# Binder design against a Pseudonocardiaceae polyketide cyclase/dehydrase/lipid transport protein

Target sequence: MRLSTDLAAAPEDVWRHVTSFAGINDELRPLLSMTVPPALRGRAALDAAAPAVPVRLGRSVLLLFGVLPVECDDIGLVEFEPPHRFLERSRMLTADVWEHERTVAPLPAGHCRVTDRVRFHARFPPAGLVLGWTVPRLFRHRHARLAARFGRSPAVS

Starting minibinder: PMSDEEYLRWLRASYEKHMRAAANAPKDPRYYVGSEEGSLEEELRYWRERDEKKIAELEDRLARRA

A model of the two together, with the target as the first chain:
């Protein structure tokens, strides 16, 4: 899966938002939320782990509507290149390989482009069908939330 | 934290797994690499080149420490 959205905000501001758990959960709202993994209890942001990268951050539970546990993401932050890029490598209950790259690239007029790339290998075929349907829709939702928060960048202002 | 040796071992195993899965894409119901904005071939190439670059970087770093 590859999806991009152009935002009418500075790359630095978007980067700060998308690497915080508050920002990640703002993207997931209202359908899902993620608990903060043990390694990040203090600050709840990915950059707190930067000196130890590559690092396993520990388990984050995905909650449907903030209440129902539906997935567990055993998060590995394996590459972290602030303020432009990170790569997550995780294991989940439904997928034994989950790899998610996010980039924030500068655009003219001080705008930016957020790109998400995901590949995964499900643990069994029914999970593959569910994730194949769910994952693109989840990331479209996340990008719509970012656009609502930061504004969409027109192709030319 | 992962050592360079541990991460390299993981990357090599992951790379081999993904190269096998790519030979069967899009027919493998468990494997997903994306189709939203790019072609399957472009995404497979992107991930392959990224993995190869990182593997080479780690191999070089470990060789310099030997």
């Amino acid at each position: 899966m590859r999806l991009s959205t152009d935002l009418a905000a500075a790359p630095e501001d978007v980067w700060r938002h998308v690497t915080s758990f508050a920002g990640i959960n703002d993207e997931l709202r209202p359908l899902l939320s993620m608990t903060v993994p043990p390694a990040l209890r203090g600050r709840a942001a990915l950059d707190a782990a930067a000196p130890a990268v590559p690092v396993r951050l520990g388990r984050s539970v995905l909650l449907l509507f903030g209440v129902l546990p539906v997935e567990c993401d055993d998060i590995g932050l394996v590459e972290f290149e602030p303020p432009h890029r990170f790569l997550e490598r995780s294991r989940m209950l439904t997928a034994d390989v989950w790899e998610h790259e996010r980039t924030v690239a500068p655009l003219p007029a001080g705008h930016c482009r957020v790109t998400d790339r995901v590949r995964f290998h499900a643990r069994f075929p029914p999970a593959g069908l569910v994730l194949g349907w769910t994952v693109p829709r989840l990331f479209r939702h996340r990008h719509a939330r970012l656009a609502a928060r930061f504004g969409r960048s027109p192709a030319v202002s | 934290p992962m050592s360079d040796e541990e991460y390299l071992r993981w990357l090599r195993a992951s790379y081999e797994k993904h190269m096998r899965a790519a030979a069967n894409a899009p027919k493998d119901p468990r494997y997903y690499v994306g189709s939203e904005e790019g072609s399957l071939e472009e995404e497979l190439r992107y991930w392959r080149e990224r993995d190869e670059k990182k593997i080479a970087e780690l191999e070089d770093r470990l060789a310099r420490r030997a």

All structures and binding effects here are computed estimates, untested by experiment.

## Candidate 1

Problem: Is H18L+P29E+Y46R predicted to be an improvement or a regression over the parent, the best design so far (here, the starting minibinder)?

Solution: A large regression. In helix 2, binder Y46 hydrogen-bonds to target E101 and rests against target R117. Arginine loses both contacts and brings positive charge near that same R117, suggesting repulsion. In helix 1, L18 shifts from target R119 to V97, while loop residue E29 loses target P125. Any of the three could contribute.

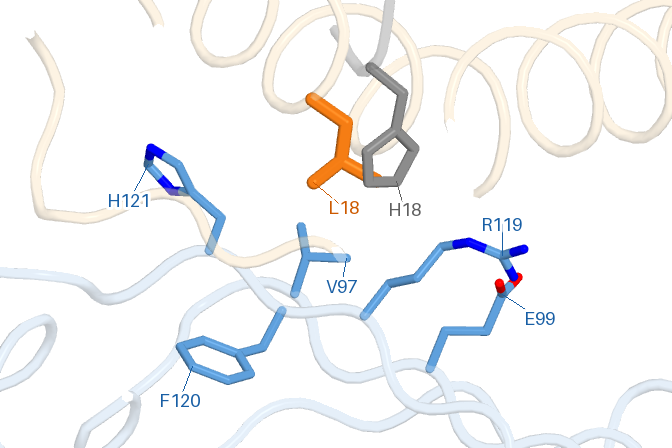
H18L beside target V97 and R119, with the old side chain gray, the new one orange and target residues blue. Here and below, any dashes link polar atoms that lie close in one sampled model; the text goes by what most predictions agree on, which may be fewer bonds.

## Candidate 2

Problem: Would H18Y+Y32M be expected to outcompete the parent for the target?

Solution: Plausibly not; they look evenly matched. Y18 keeps histidine's contact with target R119, adds target V97 and F120, and hydrogen-bonds to target E99. In the loop, M32 preserves tyrosine's packing and backbone bond to target F120 and reaches target V135. Losses elsewhere may offset these gains, and the parent stays.

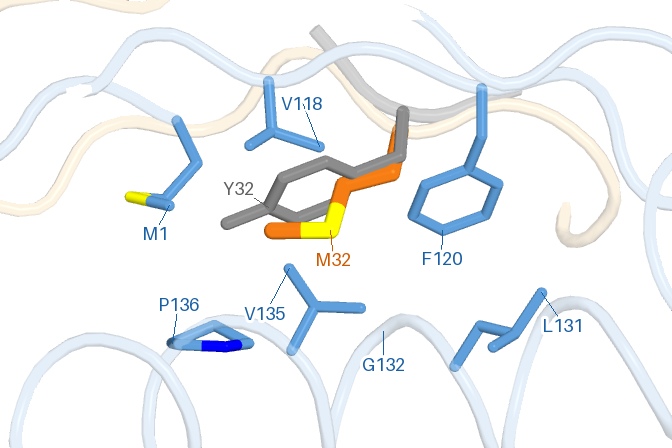
Y32M among target M1, F120, G132 and V135.

## Candidate 3

Problem: How does P1G+E43A+Y46R affect the predicted thermodynamic favorability of binding?

Solution: It drops sharply. The candidate cannot be placed reliably on the target, so its contacts are unknown. In the parent, E43 of helix 2 forms salt bridges with target R2 and R117. Removing that acid while adding R46 plausibly leaves the helix poorly matched to these arginines. Terminal P1, which touches target A52, is also lost.

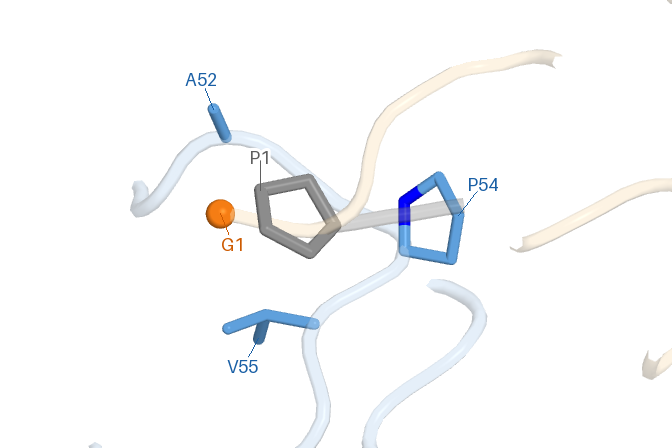
P1G with target A52, P54 and V55.

## Candidate 4

Problem: Would W10Y+G34L+E37D be preferred over the parent for engaging the target?

Solution: No; neither is predicted to bind better. In the loop, the shorter D37 gives up glutamate's hold on target R2, L3 and S4, but L34 gains backbone bonds to target M1 and R2. In helix 1, Y10 stays against target R89 and adds a hydrogen bond to target E99. Gains and losses may cancel.

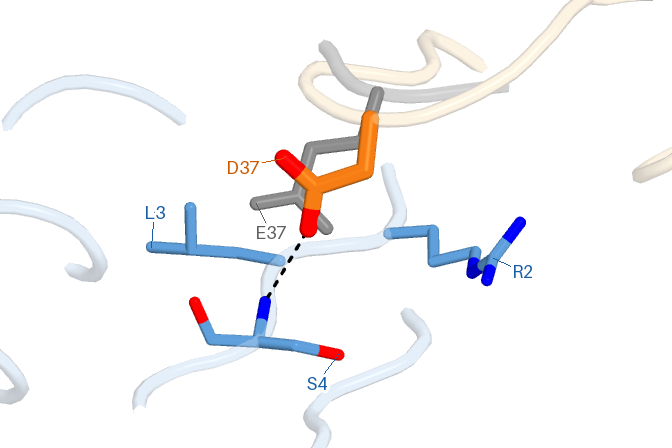
E37D beside target R2, L3 and S4.

## Candidate 5

Problem: Can H18F+R30L out-bind the parent?

Solution: Yes, it is predicted to. F18 extends histidine's packing from target R119 to V97 and H121. In the loop, L30 loses arginine's side-chain hydrogen bonds but keeps the backbone bond to target A122 and lies against target H121, F124 and P125. Nonpolar side chains may suit this patch, though neither replacement is tested alone. This candidate becomes the parent.

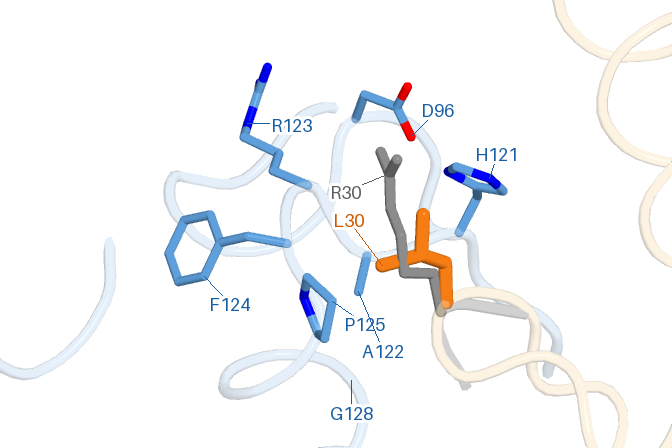
R30L beside target H121, A122, R123, F124 and P125.

## Candidate 6

Problem: Is P1G+F18L+R65A predicted to strengthen or weaken binding?

Solution: It is predicted to strengthen it. The contacts do not explain why. L18 keeps only target H121 of phenylalanine's three partners, G1 merely grazes target R56, and position 65, at the end of helix 2, has no lasting contact before or after. All three replacements pass into the new parent, alongside L30.

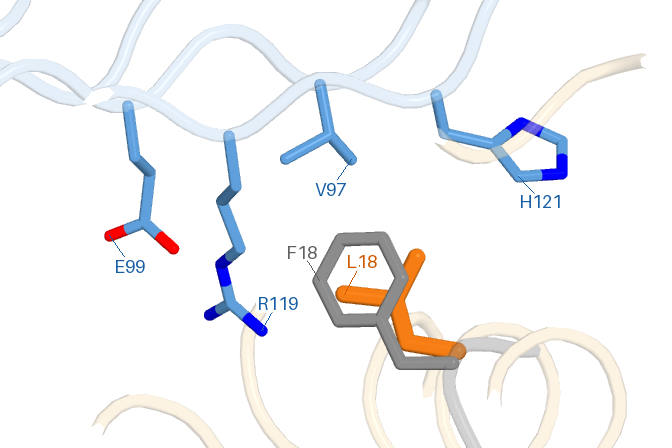
F18L near target V97, R119 and H121.

## Candidate 7

Problem: For predicted binding, is S35L+K54H an improvement or a regression over the parent?

Solution: A regression. K54 in helix 2 forms a salt bridge with target E79, whereas the mostly neutral histidine offers only a hydrogen bond and packing. The lost charge pair is a likely cause, since loop position 35 only brushes target M1 as either serine or leucine.

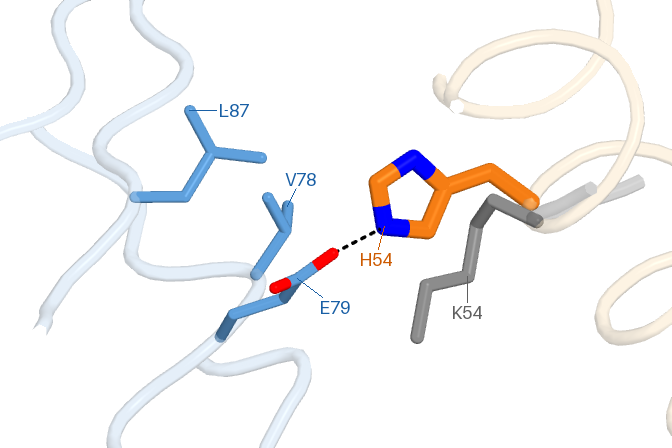
K54H near target V78, E79 and L87.

## Candidate 8

Problem: Would Y31G+W47E outcompete the parent for the target?

Solution: No, it is predicted to lose heavily. W47 in helix 2 spreads across target strand residues L87, E99, R117, V118 and R119; glutamate reaches only the last. Loop residue Y31 hydrogen-bonds to target R119 and covers target R119, F120 and H121, which glycine cannot do. Losing two broad aromatic surfaces probably explains the drop.

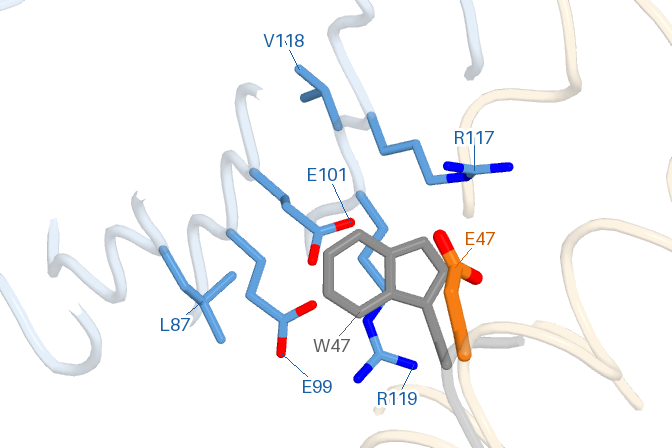
W47E against target L87, E99, R117 and R119.

## Candidate 9

Problem: What does Y31T+R50M do to the computed favorability of binding?

Solution: It falls steeply. R50 in helix 2 pairs with target E79 and E99, while uncharged methionine makes neither salt bridge and only skims the surface. T31 appears too short to replace tyrosine along target R119, F120 and H121. Either loss could dominate.

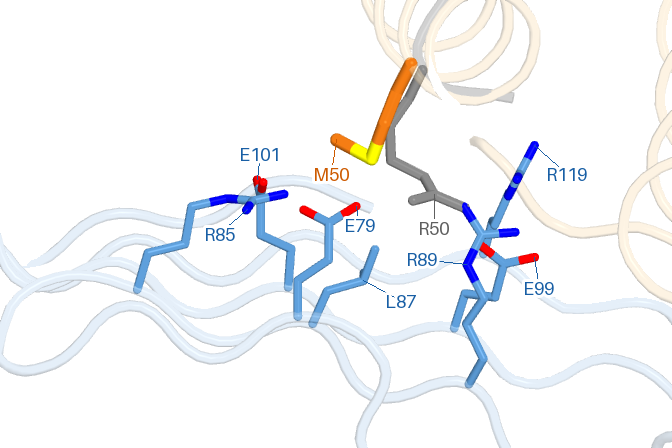
R50M among target E79, L87, E99 and R119.

## Candidate 10

Problem: Would S14A+G38Q+E43A be favored over the parent for engaging the target?

Solution: No, the parent is predicted to bind far better. A43 loses the salt bridges to target R2 and R117, and A14 in helix 1 loses serine's hydrogen bond to target R89. Loop residue Q38 gains a hydrogen bond to target R119, and the binder shifts position. E43A now appears in two large setbacks, suggesting an anchoring role for the acid without isolating it.

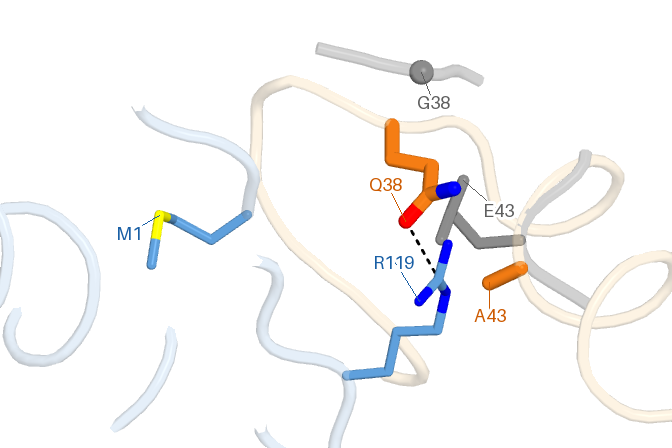
E43A and G38Q with target M1 and R119, the old binder overlaid on the new pose.

## Candidate 11

Problem: Can S14I+L18H+L30F out-bind the parent?

Solution: No, it is predicted to fall short. I14 trades the hydrogen bond to target R89 for contact with target V97. H18 leaves target H121 and hydrogen-bonds to target E99 and R119, while F30 keeps most of leucine's contacts. The new hydrogen bonds may not repay the cost of removing water from polar groups, but the cause is not isolated.

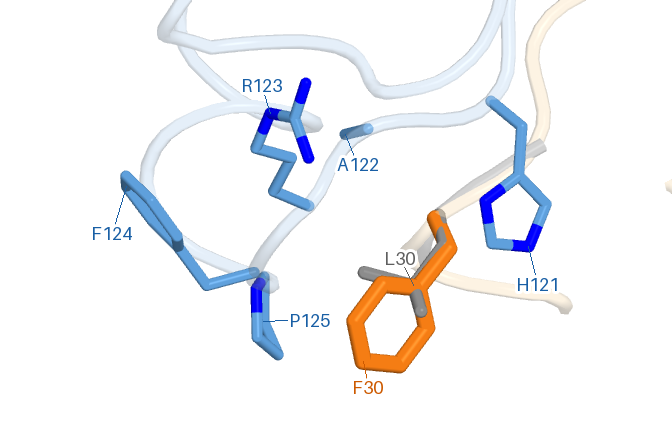
L30F beside target H121, R123, F124 and P125.

## Candidate 12

Problem: Is L30F+Y32M+K54W expected to strengthen or weaken binding?

Solution: It is expected to weaken it greatly. W54 adds packing against target P54 and V78 but loses the salt bridge to target E79, as histidine does. M32 keeps target F120 yet, unlike in candidate 2, loses target M1 and G132. F30 again sits much as leucine does. The missing charge and thinner loop packing are plausible causes.

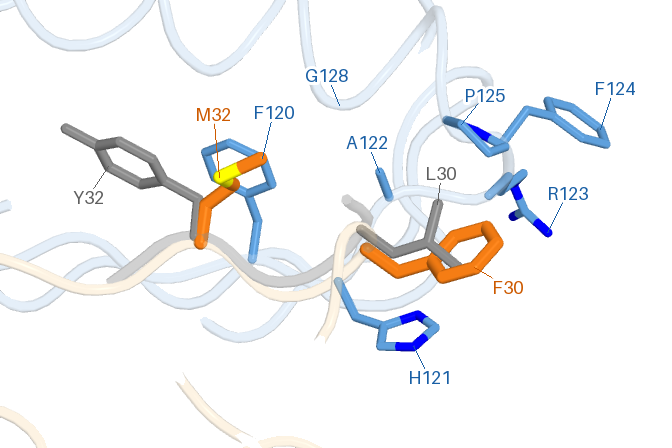
L30F and Y32M with target F120, H121, F124 and P125.

## Candidate 13

Problem: In modeled binding, is R50G+D51E an improvement or a regression over the parent?

Solution: A large regression. G50 gives up arginine's salt bridges to target E79 and E99 and its contact with target L87, and glycine may also loosen helix 2. Neighboring E51 preserves aspartate's salt bridge to target R119, so R50G is the likelier cause, consistent with candidate 9.

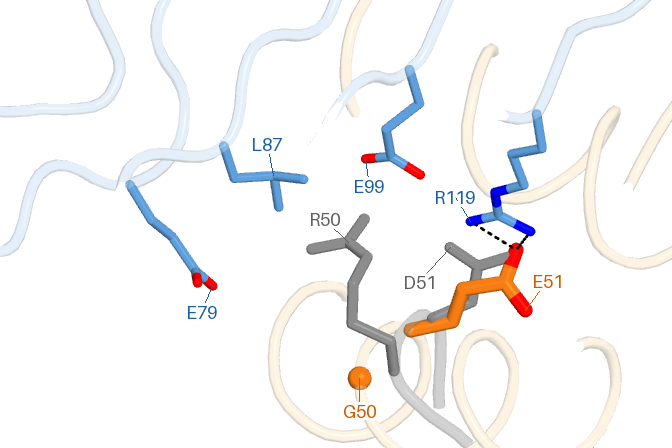
R50G and D51E near target E79, L87, E99 and R119.

## Candidate 14

Problem: Would K17Q+L30A+E37D outcompete the parent?

Solution: No, it is predicted to lose by a wide margin. Neutral Q17 in helix 1 drops lysine's salt bridge to target D96. A30 retains the backbone bond to target A122 but no longer reaches target F124 and P125. D37 gains a salt bridge to target R2 while losing the backbone bond to it. Several losses may add up.

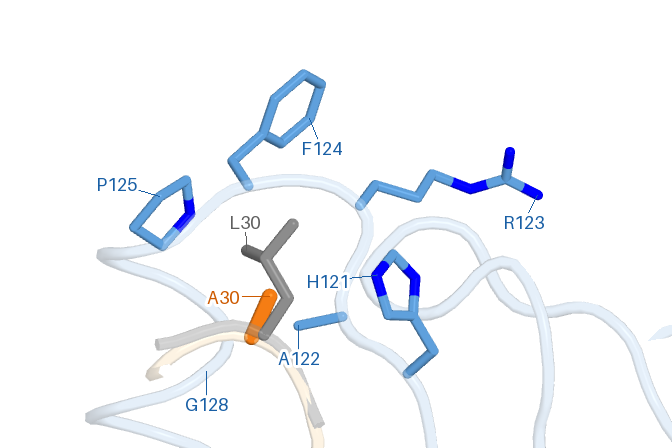
L30A beside target H121, A122, F124 and P125.

## Candidate 15

Problem: How is the predicted favorability of binding affected by Y7R+Y31F?

Solution: It goes down greatly. F31 keeps tyrosine's packing but lacks the hydroxyl that bonds to target R119. In helix 1, R7 retains target P54 but loses target V78, and nearby binder W10 slips off target R89 and S90. The hydroxyl may matter, or a charge may fit poorly on the nonpolar patch under position 7.

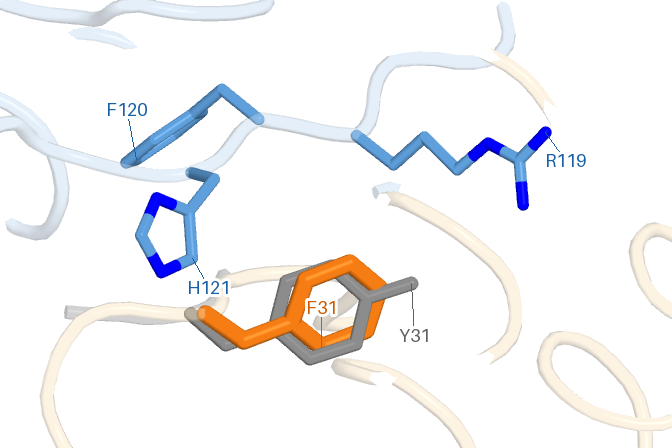
Y31F against target R119, F120 and H121.

## Candidate 16

Problem: Would L30Y+G38A be preferred over the parent as a partner for the target?

Solution: No; predicted binding is about equal. Like leucine, Y30 lies against target H121, F124 and P125 and keeps the backbone bond to target A122, suggesting room for a ring. A38 adds packing against target R2, while binder E43 loses its salt bridge to that arginine. The parent stays.

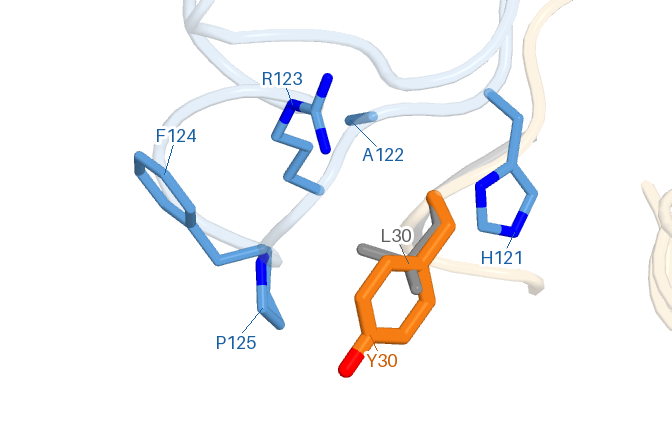
L30Y beside target H121, A122, F124 and P125.

## Candidate 17

Problem: Can Y31A+Y32E bind more tightly than the parent?

Solution: No, it is predicted to fall far short. A31 loses nearly all of tyrosine's contact with target R119, F120 and H121. E32 keeps its backbone bond and packing with target F120 but loses target M1 and G132, and it brings charge to a largely nonpolar site. Backbone pairing seems to need side-chain packing around it.

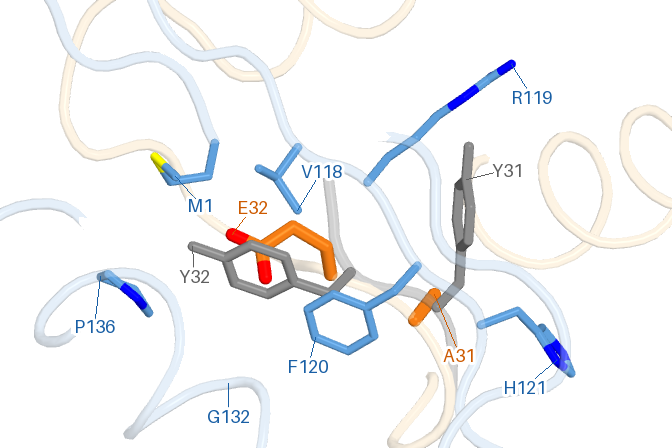
Y32E and Y31A with target M1, R119, F120, H121 and G132.

## Candidate 18

Problem: Is W10F+W47A+D51N predicted to tighten or loosen binding?

Solution: It is predicted to loosen it greatly. Of tryptophan's five partners, A47 retains only target R119, echoing candidate 8. The smaller F10 keeps target R89 but loses target S90 and R91. N51 swaps the salt bridge to target R119 for a hydrogen bond to target R89. Reduced packing and lost charge may both contribute.

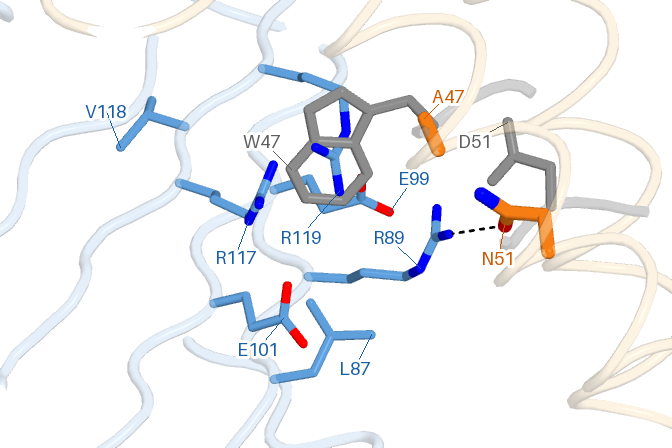
W47A and D51N near target L87, R89, E99, R117 and R119.

## Candidate 19

Problem: Is P29S+D51P an improvement or a regression over the parent in computed binding?

Solution: A large regression. P51 loses the salt bridge to target R119, and proline, lacking a backbone hydrogen-bond donor, may distort helix 2. Loop position 29 only grazes target P125 and G128 before and after, making D51P the likelier cause.

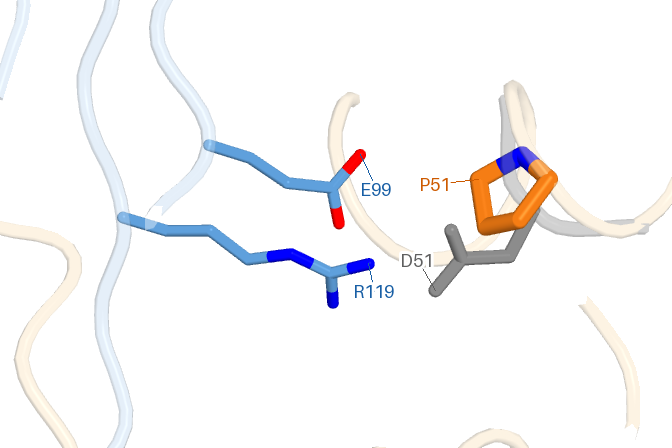
D51P near target E99 and R119.

## What the predictions favor

The best design is candidate 6, which carries P1G+H18L+R30L+R65A relative to the start. It is predicted to bind far better than the starting minibinder, through a confidently modeled interface.

Final sequence: GMSDEEYLRWLRASYEKLMRAAANAPKDPLYYVGSEEGSLEEELRYWRERDEKKIAELEDRLARAA

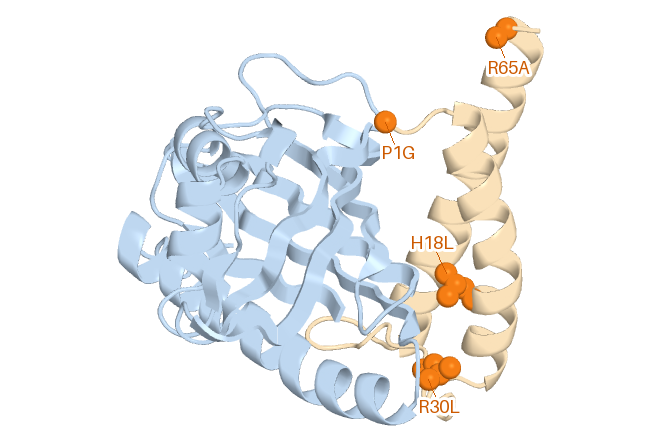
The final complex, with the target pale blue, the binder pale orange and side chains that differ from the start as orange spheres.

Because every candidate combines replacements, preferences at single positions are inferences. The predictions favor broad aromatic side chains against the target's strands: binder W47 and Y31 most consistently, supported by Y7, W10 and Y32. Methionine at 32 is tolerated in one combination but not in another.

In the binder's loop, they favor backbone bonds from positions 30, 32, 33 and 37 to target A122, F120, M1 and R2, respectively. Position 30 suits a sizable uncharged side chain such as leucine or tyrosine, although both candidates with phenylalanine there fare worse. In helix 1, leucine or phenylalanine at 18 accompanies the gains.

Around this packing, the predictions favor complementary charges: binder E43 with target R2 and R117, binder R50 and K54 with target E79, binder D51 with target R119, and binder K17 with target D96. They disfavor removing those charges, shrinking the aromatics at 31 and 47, placing arginine at 46 beside target R117, and putting glycine or proline into the middle of helix 2.